# Fitting a nanobody to a STAS domain-containing protein

The chemical problem at this site is that exposed hydrophobic side chains sit right beside acidic ones. The target, a bacterial STAS domain-containing protein, presents phenylalanine, isoleucine and leucine among glutamates and aspartates, so a binder has to cover greasy surface without stranding a carboxylate away from water or a partner.

Target sequence: MTMEFATEIVGEKGYIRVNGDLDSEASGEALRKAFNEIFDKGKRTVVLDLSGVQIINSYGIGKVLMCYKRLKAENGVLMVKPLQGFVKEAFELLMLDKLIQIAG

Starting nanobody (VHH): DVQLVESGGGLVQPGGSLRLSCAASGFSISTYAMGWFRQAPGKEREFIGAISQLRGRTFYAVSVKGRFTISRDNSKNTLYLQMNSLRPEDTAVYYCAAAFLFSRYADDYDYWGQGTLVTVSS

A model of the two together, with the target as the first chain:
């Protein structure tokens, strides 16, 4: 239930590290706020670290897609890492692993 | 038409065991995440656990972890809930449900059974 989002800017890249599940309206809003912090500082390359996420549902997927669309509209890129467990299954079911770059 | 039918409910003593079944028709359970929920009188439906369709990963609510086990038999199109070490607070109507994406929230499930009553009492 407790969600923690850490943001960090290193050069031109913004990093968002998620600890907790992305499966509620509250967690989705927290992701949006973390993204806005980086986006409002002008960074257009964002790495979303999902290693601390066990479960993602339609709320979380919707917010990830919102981040993707906002970056794409300004010729930026969203990268996601790592995809594992239930999160990987969710991405595969929706073919999001074909749309969103996976960070190496 | 899509239908889920639970069975196996009944009266059991504290410490006892029951196995619930959920027979699906109109679709293959292999294409959905399948979950179990329960509802005690006057309470909201409570998530028990679920099993993912691609790799059979399971997730359980803390209140039942270690006591309940979800499994499925795709050849019989049937989902199971093995309930061990039952307690009076496990008394509820138990429902199976199906969703395209794995979730612990009832609102994400599209298909529901009618429920089967489990009563844990001496």
């Amino acid at each position: 239930m407790t969600m923690e989002f850490a943001t960090e800017i290193v050069g031109e890249k913004g990093y968002i590290r998620v600890n907790g599940d992305l499966d509620s309206e509250a967690s989705g809003e927290a992701l949006r706020k973390a993204f806005n912090e980086i986006f409002d500082k002008g960074k257009r390359t964002v790495v979303l670290d999902l290693s601390g996420v066990q479960i993602i549902n339609s709320y979380g997927i919707g917010k990830v897609l919102m981040c993707y669309k906002r970056l794409k509209a300004e010729n930026g890129v969203l990268m996601v890492k790592p995809l594992q467990g239930f999160v990987k299954e969710a991405f595969e079911l929706l073919m999001l692993d074909k749309l969103i770059q996976i960070a190496g | 038409d899509v239908q889920l039918v639970e069975s196996g409910g009944g009266l059991v003593q504290p410490g006892g065991s029951l196995r619930l079944s959920c027979a699906a028709s109109g679709f293959s359970i292999s294409t959905y995440a399948m979950g179990w929920f329960r509802q005690a009188p006057g309470k909201e439906r409570e998530f028990i656990g679920a099993i993912s369709q691609l790799r059979g990963r399971t997730f359980y609510a803390v209140s039942v972890k270690g006591r309940f086990t979800i499994s499925r038999d795709n050849s019989k199109n049937t989902l199971y809930l093995q309930m061990n070490s039952l307690r009076p607070e496990d008394t509820a109507v138990y429902y199976c449900a199906a969703a395209f994406l794995f979730s612990r929230y009832a609102d994400d499930y599209d298909y529901w059974g009618q429920g089967t009553l489990v009563t844990v009492s001496s």

The structures here are modeled, and every effect on binding is a prediction drawn from them, not a measurement. Numbering runs sequentially along each chain, with no antibody scheme applied. Replacements are always in the binder, and each candidate is compared with the parent, meaning the best design so far.

## The polar edges of the site

The grip of the D108→T variant on the target is predicted to tighten. In CDR3, D108 hydrogen bonds to target N57, whereas threonine only grazes target N57 and Y59, and binder L101 gains contact with target S58. Giving up a hydrogen bond may pay here because it removes a negative charge facing an acidic target. T108 is carried forward.

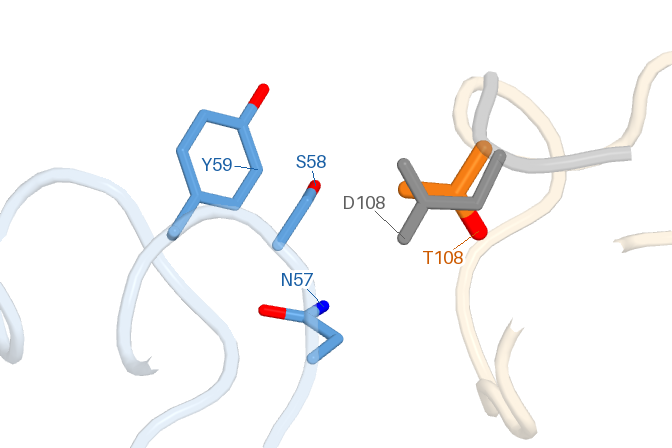
D108→T beside target N57, S58 and Y59, with the old side chain in gray, the new one in orange and target residues in blue. Only one of the repeated predictions is pictured each time, with dashes for its possible hydrogen bonds; the description keeps to bonds found in a majority of the models.

For R55→G + Y105→R, predicted binding is far lower. In the parent, R55 of CDR2 lies against target E89 and forms a salt bridge with E92, while Y105 of CDR3 rests on target D23. The candidate has no reliable bound model. Glycine cannot make that salt bridge and adds backbone flexibility, but this pair alone cannot tell us which replacement is responsible.

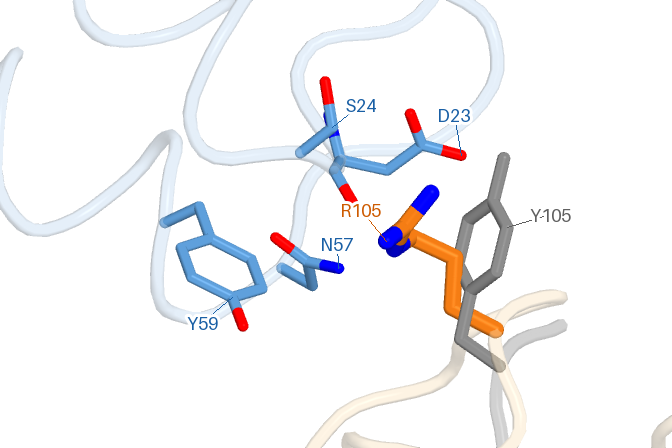
Y105→R near target D23, S24, N57 and Y59.

## CDR2 along the target helix

Given L54→Y, the variant is expected to fall short of the parent in binding. Binder L54 fits against target E89 and L93, but tyrosine only skims L93. Its neighbors suffer too: binder Q53 loses its contact with L93, and binder R55 its salt bridge to E92. The larger ring probably shifts this stretch of CDR2 away from the helix.

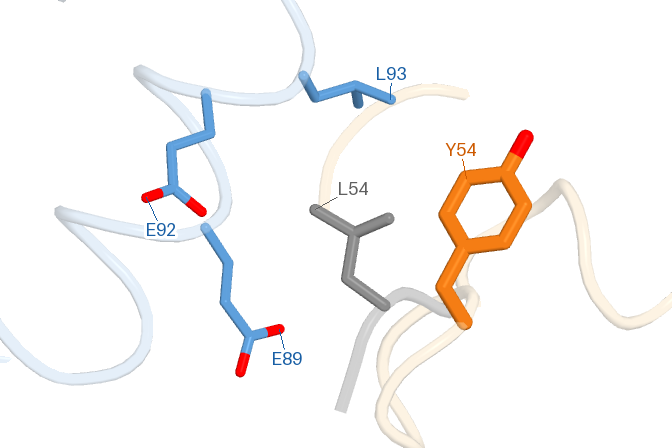
L54→Y with target E89, E92 and L93.

Carrying S52→N, the binder is about unchanged in predicted binding. Asparagine does what serine does at this CDR2 position, touching target F86 and hydrogen bonding to E89, so either small polar side chain seems adequate. Binder R55 gains a salt bridge to E89 without a clear benefit, and the parent keeps S52.

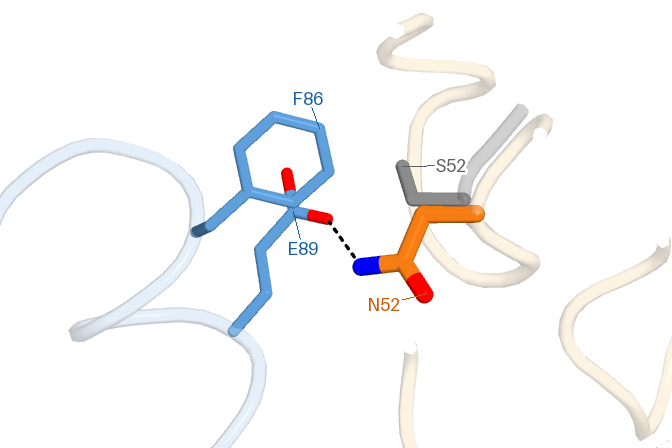
S52→N with target F86 and E89.

The computed outcome of Q53→V + L54→N is a much less stable complex. Both original CDR2 residues lean on target L93, and binder L54 also meets E89. The candidate cannot be placed with confidence, so its contacts are unknown. A shorter, branched residue followed by a polar one may cover L93 poorly, though their effects cannot be separated.

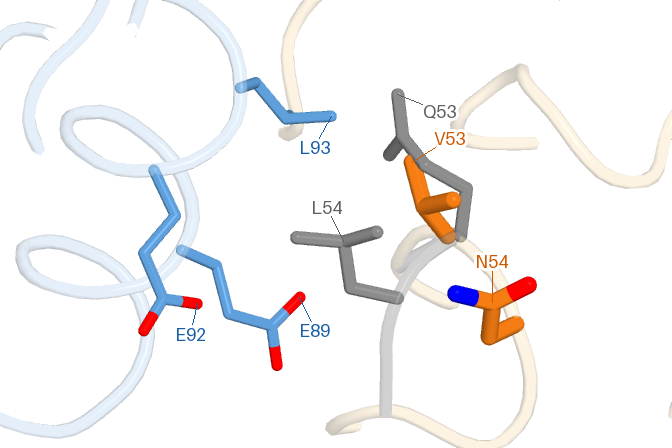
Q53→V + L54→N laid onto the parent's pose, with target E89, E92 and L93.

F59→N + A106→P is expected to improve binding. In CDR2, F59 contacts target Q54, I55 and F86, and asparagine retains I55 and F86. Position 106 in CDR3 has no consistent target contact as either alanine or proline. Proline might stiffen the loop in a useful shape, but the contacts do not explain the gain, and neither replacement can claim it alone. Both enter the parent.

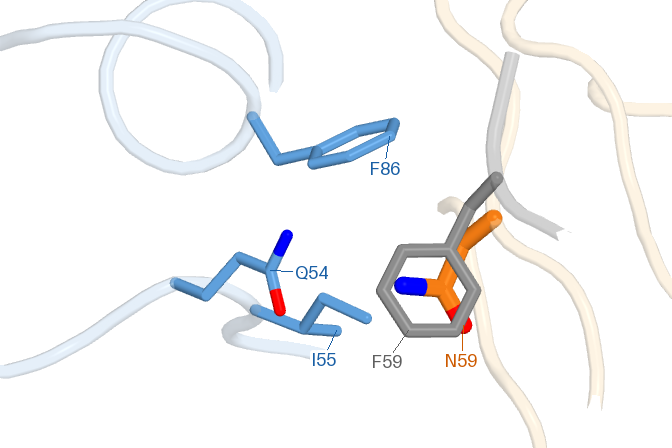
F59→N with target Q54, I55 and F86.

The modeled grip of the T58→L variant neither tightens nor loosens appreciably. Threonine and leucine at this CDR2 position each just brush target F86, so the added hydrophobic bulk apparently finds little to cover. The parent keeps T58.

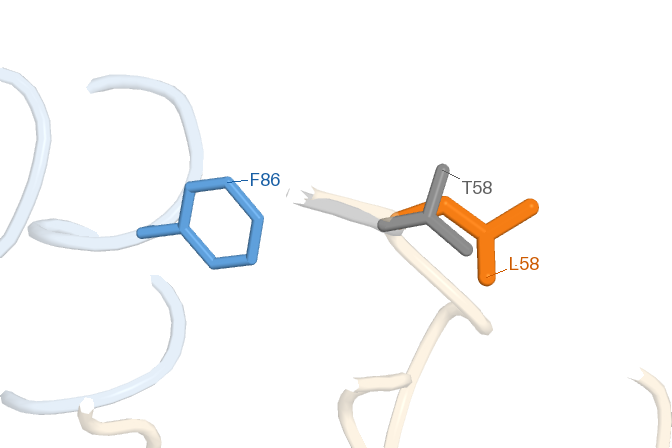
T58→L beside target F86.

## The hydrophobic patch and its border

For F102→M, computed binding is lower. Methionine still reaches target I55 and F86, as the CDR3 phenylalanine does, but neighboring binder L101 loses contact with target S58 and L94. A flexible, unbranched chain may support this part of the loop less well.

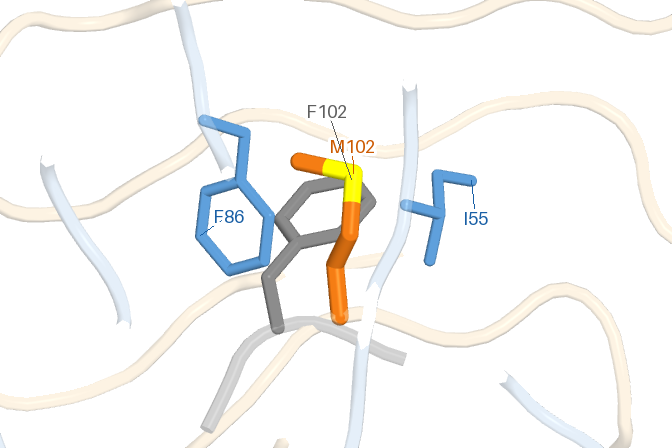
F102→M with target I55 and F86.

Given F100→M, the variant is expected to bind far less well than the parent. F100 in CDR3 covers target L93 and L94, while methionine makes only glancing contact with L93. Hydrophobicity alone seems insufficient here: the broad ring probably spans the adjacent leucines in a way that a thin chain cannot.

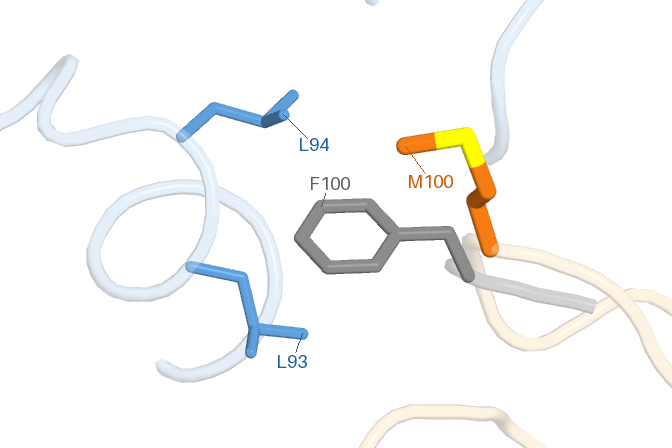
F100→M with target L93 and L94.

Carrying R57→T + L101→Y, the binder is severely impaired in predicted binding. R57 in CDR2 lies across target G85 and F86 and forms a salt bridge with E89. L101 in CDR3 nestles among target N57, S58, A90, L93 and L94. No trustworthy arrangement emerges for the candidate. Threonine lacks arginine's reach and charge, and tyrosine may crowd the leucine's space, so either could contribute.

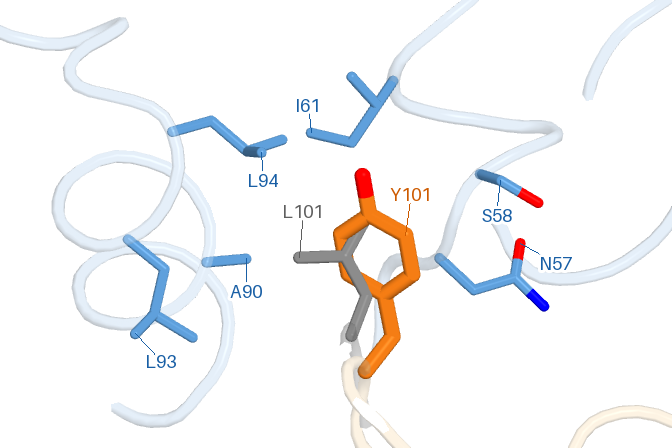
L101→Y among target N57, S58, I61, A90, L93 and L94.

The predicted outcome of S52→F + R57→Y is a strongly destabilized complex. In the parent, both CDR2 residues touch target F86 and engage E89, serine through a hydrogen bond and arginine through a salt bridge. The candidate's placement is uncertain, but two added rings plausibly crowd this spot while depriving the glutamate of its partners.

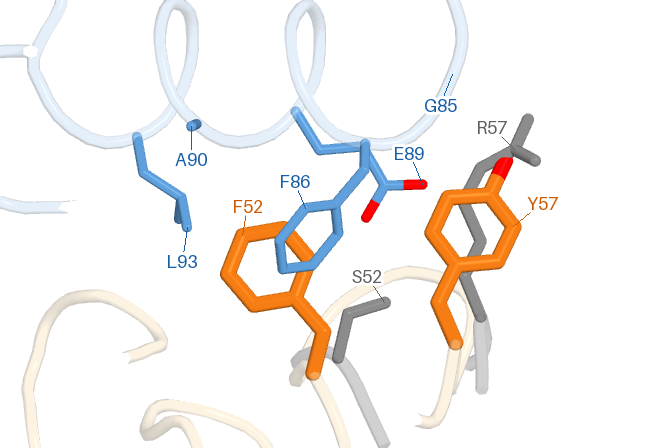
S52→F + R57→Y with target G85, F86, E89, A90 and L93.

F102→K is expected to weaken binding greatly. The parent's phenylalanine sits on target I55 and F86, and the lysine variant yields no convincing complex. The likely cost is pulling a charged amine out of water and setting it against nonpolar side chains, which the target's acidity elsewhere would do little to repay.

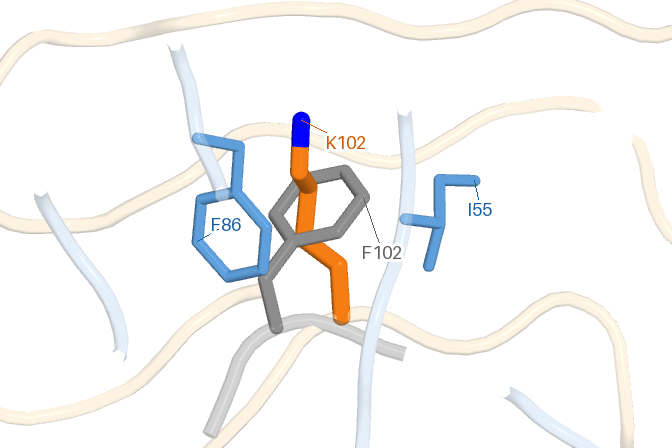
F102→K with target I55 and F86.

The grip of the R57→H variant is predicted to loosen. Histidine preserves contact with target G85 and F86 but loses the salt bridge to E89. Binder L54 and R55 gain backbone hydrogen bonds to E89, although R55 stops packing against it. Those bonds apparently do not make up for a long, positively charged side chain, so the parent retains R57.

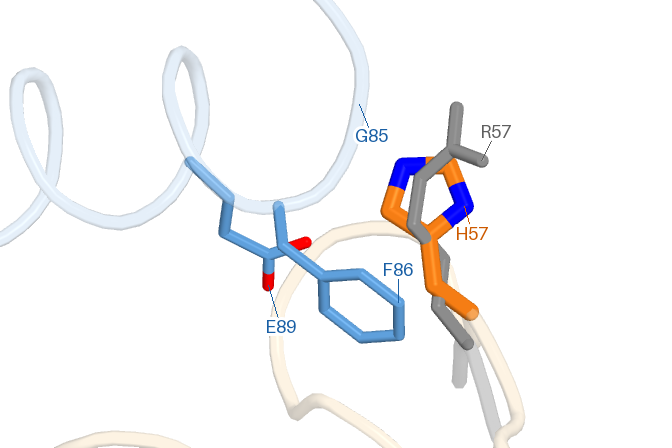
R57→H with target G85, F86 and E89.

## The polar flank of CDR3

For T108→I, modeled binding is far lower. In the current parent, T108 rests against target Y59, while the isoleucine variant has no dependable pose. Both side chains are beta-branched, so the extra bulk or the missing hydroxyl is the likely trouble. Taken with the aspartate result, this suggests a position suited to something small, polar and neutral.

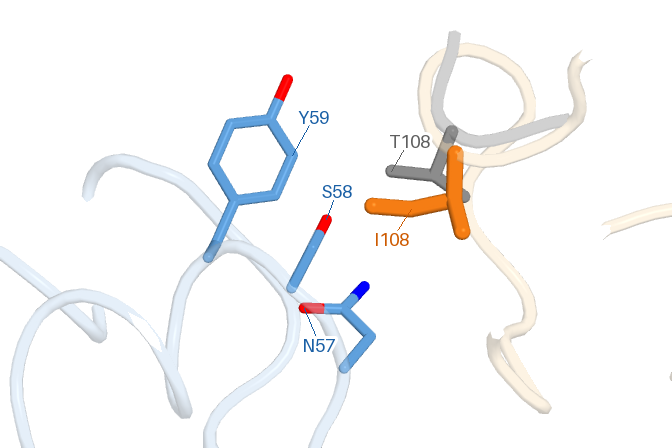
T108→I laid onto the parent's pose, with target N57, S58 and Y59.

Given R104→S, the variant is expected to fall far short of the parent in binding. Binder R104 forms salt bridges with target D21 and D23 and also lies against target I55. The serine variant's bound geometry is unresolved, but so short and uncharged a residue could hardly supply either the charge pairing or the packing.

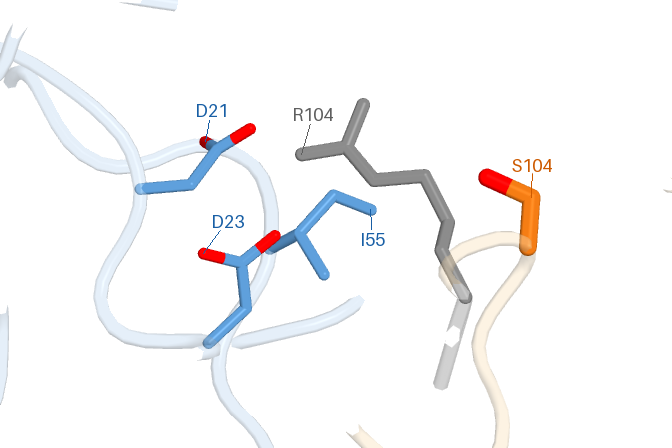
R104→S with target D21, D23 and I55.

## The shared CDR2 and CDR3 surface and its rim

Carrying F102→L, the binder is about level with the parent in predicted binding. Leucine maintains contact with target I55 and F86. Binder N59 and R104 gain hydrogen bonds to target Q54, while binder L101 loses target S58 but keeps L94, which it loses in the F102→M variant. An aromatic ring thus seems optional at 102. With no clear gain, F102 stays.

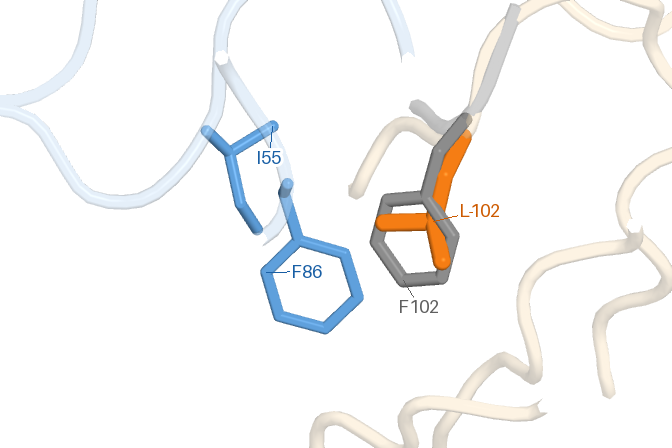
F102→L with target I55 and F86.

The computed outcome of Q53→M + F102→I is a less stable complex. Methionine still meets target L93, and isoleucine still meets target I55 and F86, but binder L101 comes away from target S58 and L94. That echoes F102→M and suggests that shape at 102 affects how its neighbor sits, although Q53→M may share the blame.

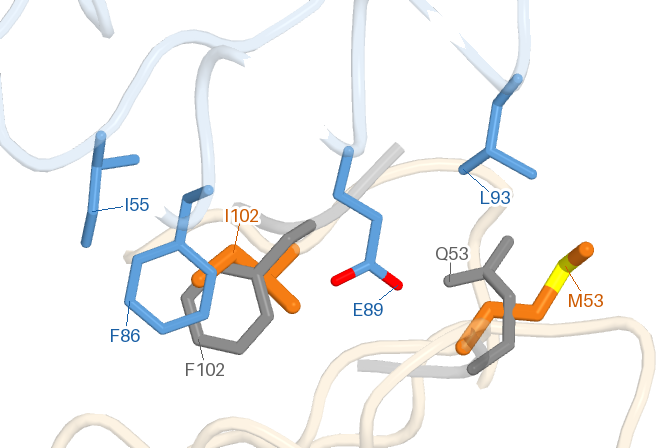
Q53→M + F102→I with target I55, F86, E89 and L93.

Y105→R is expected to improve binding. This CDR3 position trades tyrosine's contact with target D23 for arginine's packing against target S24 and Y59. A positive charge may suit the acidic neighborhood, but no salt bridge from it appears, so reach and packing are just as plausible a reason. R105 is carried forward. The result also points to R55→G as the likely liability in the earlier pair, with the caveat that the parent has changed since then.

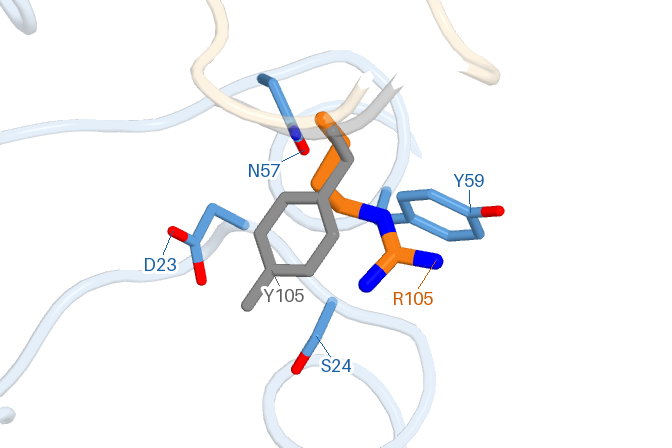
Y105→R with target D23, S24, N57 and Y59.

The modeled grip of the S52→M + F102→I variant loosens. Methionine touches target F86 and E89 but lacks serine's hydrogen bond to the glutamate, while isoleucine retains target I55 and F86. Binder R55 gains a salt bridge to E89, and binder D107 loses its packing against target Y59. Either the missing hydrogen bond or isoleucine's shape could matter, and neither replacement is kept.

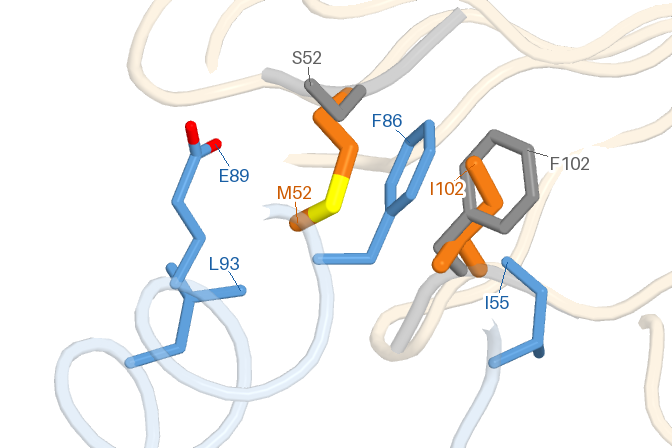
S52→M + F102→I with target I55, F86, E89 and L93.

## The whole interface

The best design carries F59→N + Y105→R + A106→P + D108→T. It is predicted to bind far better than the starting nanobody, with moderate confidence in the modeled interface.

Final sequence: DVQLVESGGGLVQPGGSLRLSCAASGFSISTYAMGWFRQAPGKEREFIGAISQLRGRTNYAVSVKGRFTISRDNSKNTLYLQMNSLRPEDTAVYYCAAAFLFSRRPDTYDYWGQGTLVTVSS

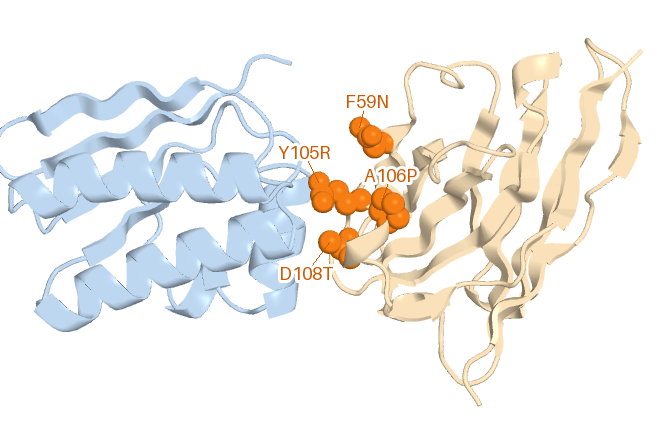
The final complex, with the target in pale blue, the binder in pale orange and the side chains that differ from the start as orange spheres.

The predictions favor a well-fitted hydrophobic center in CDR3: F100 over target L93 and L94, L101 against target A90 and L94, and phenylalanine or leucine at 102 over target I55 and F86. In CDR2, they favor a small hydrogen-bonding residue at 52, Q53 and L54 against target L93, and arginines at 55 and 57 paired with target E92 and E89, respectively.

On the flank, they favor binder R105 and a small, neutral T108 beside target Y59, where binder D107 also hydrogen bonds. Binder R104 is worth keeping, although the final model shows it against target I55 without its earlier salt bridges. Binder N59 and P106 are supported only as a pair.

The predictions argue against lysine at binder position 102, methionine at 100 or 102, tyrosine at 54, isoleucine at 108, and removing the arginines that face the target's acidic residues. Overall, they favor nonpolar side chains of the proper shape in the middle, bordered by polar and positively charged ones.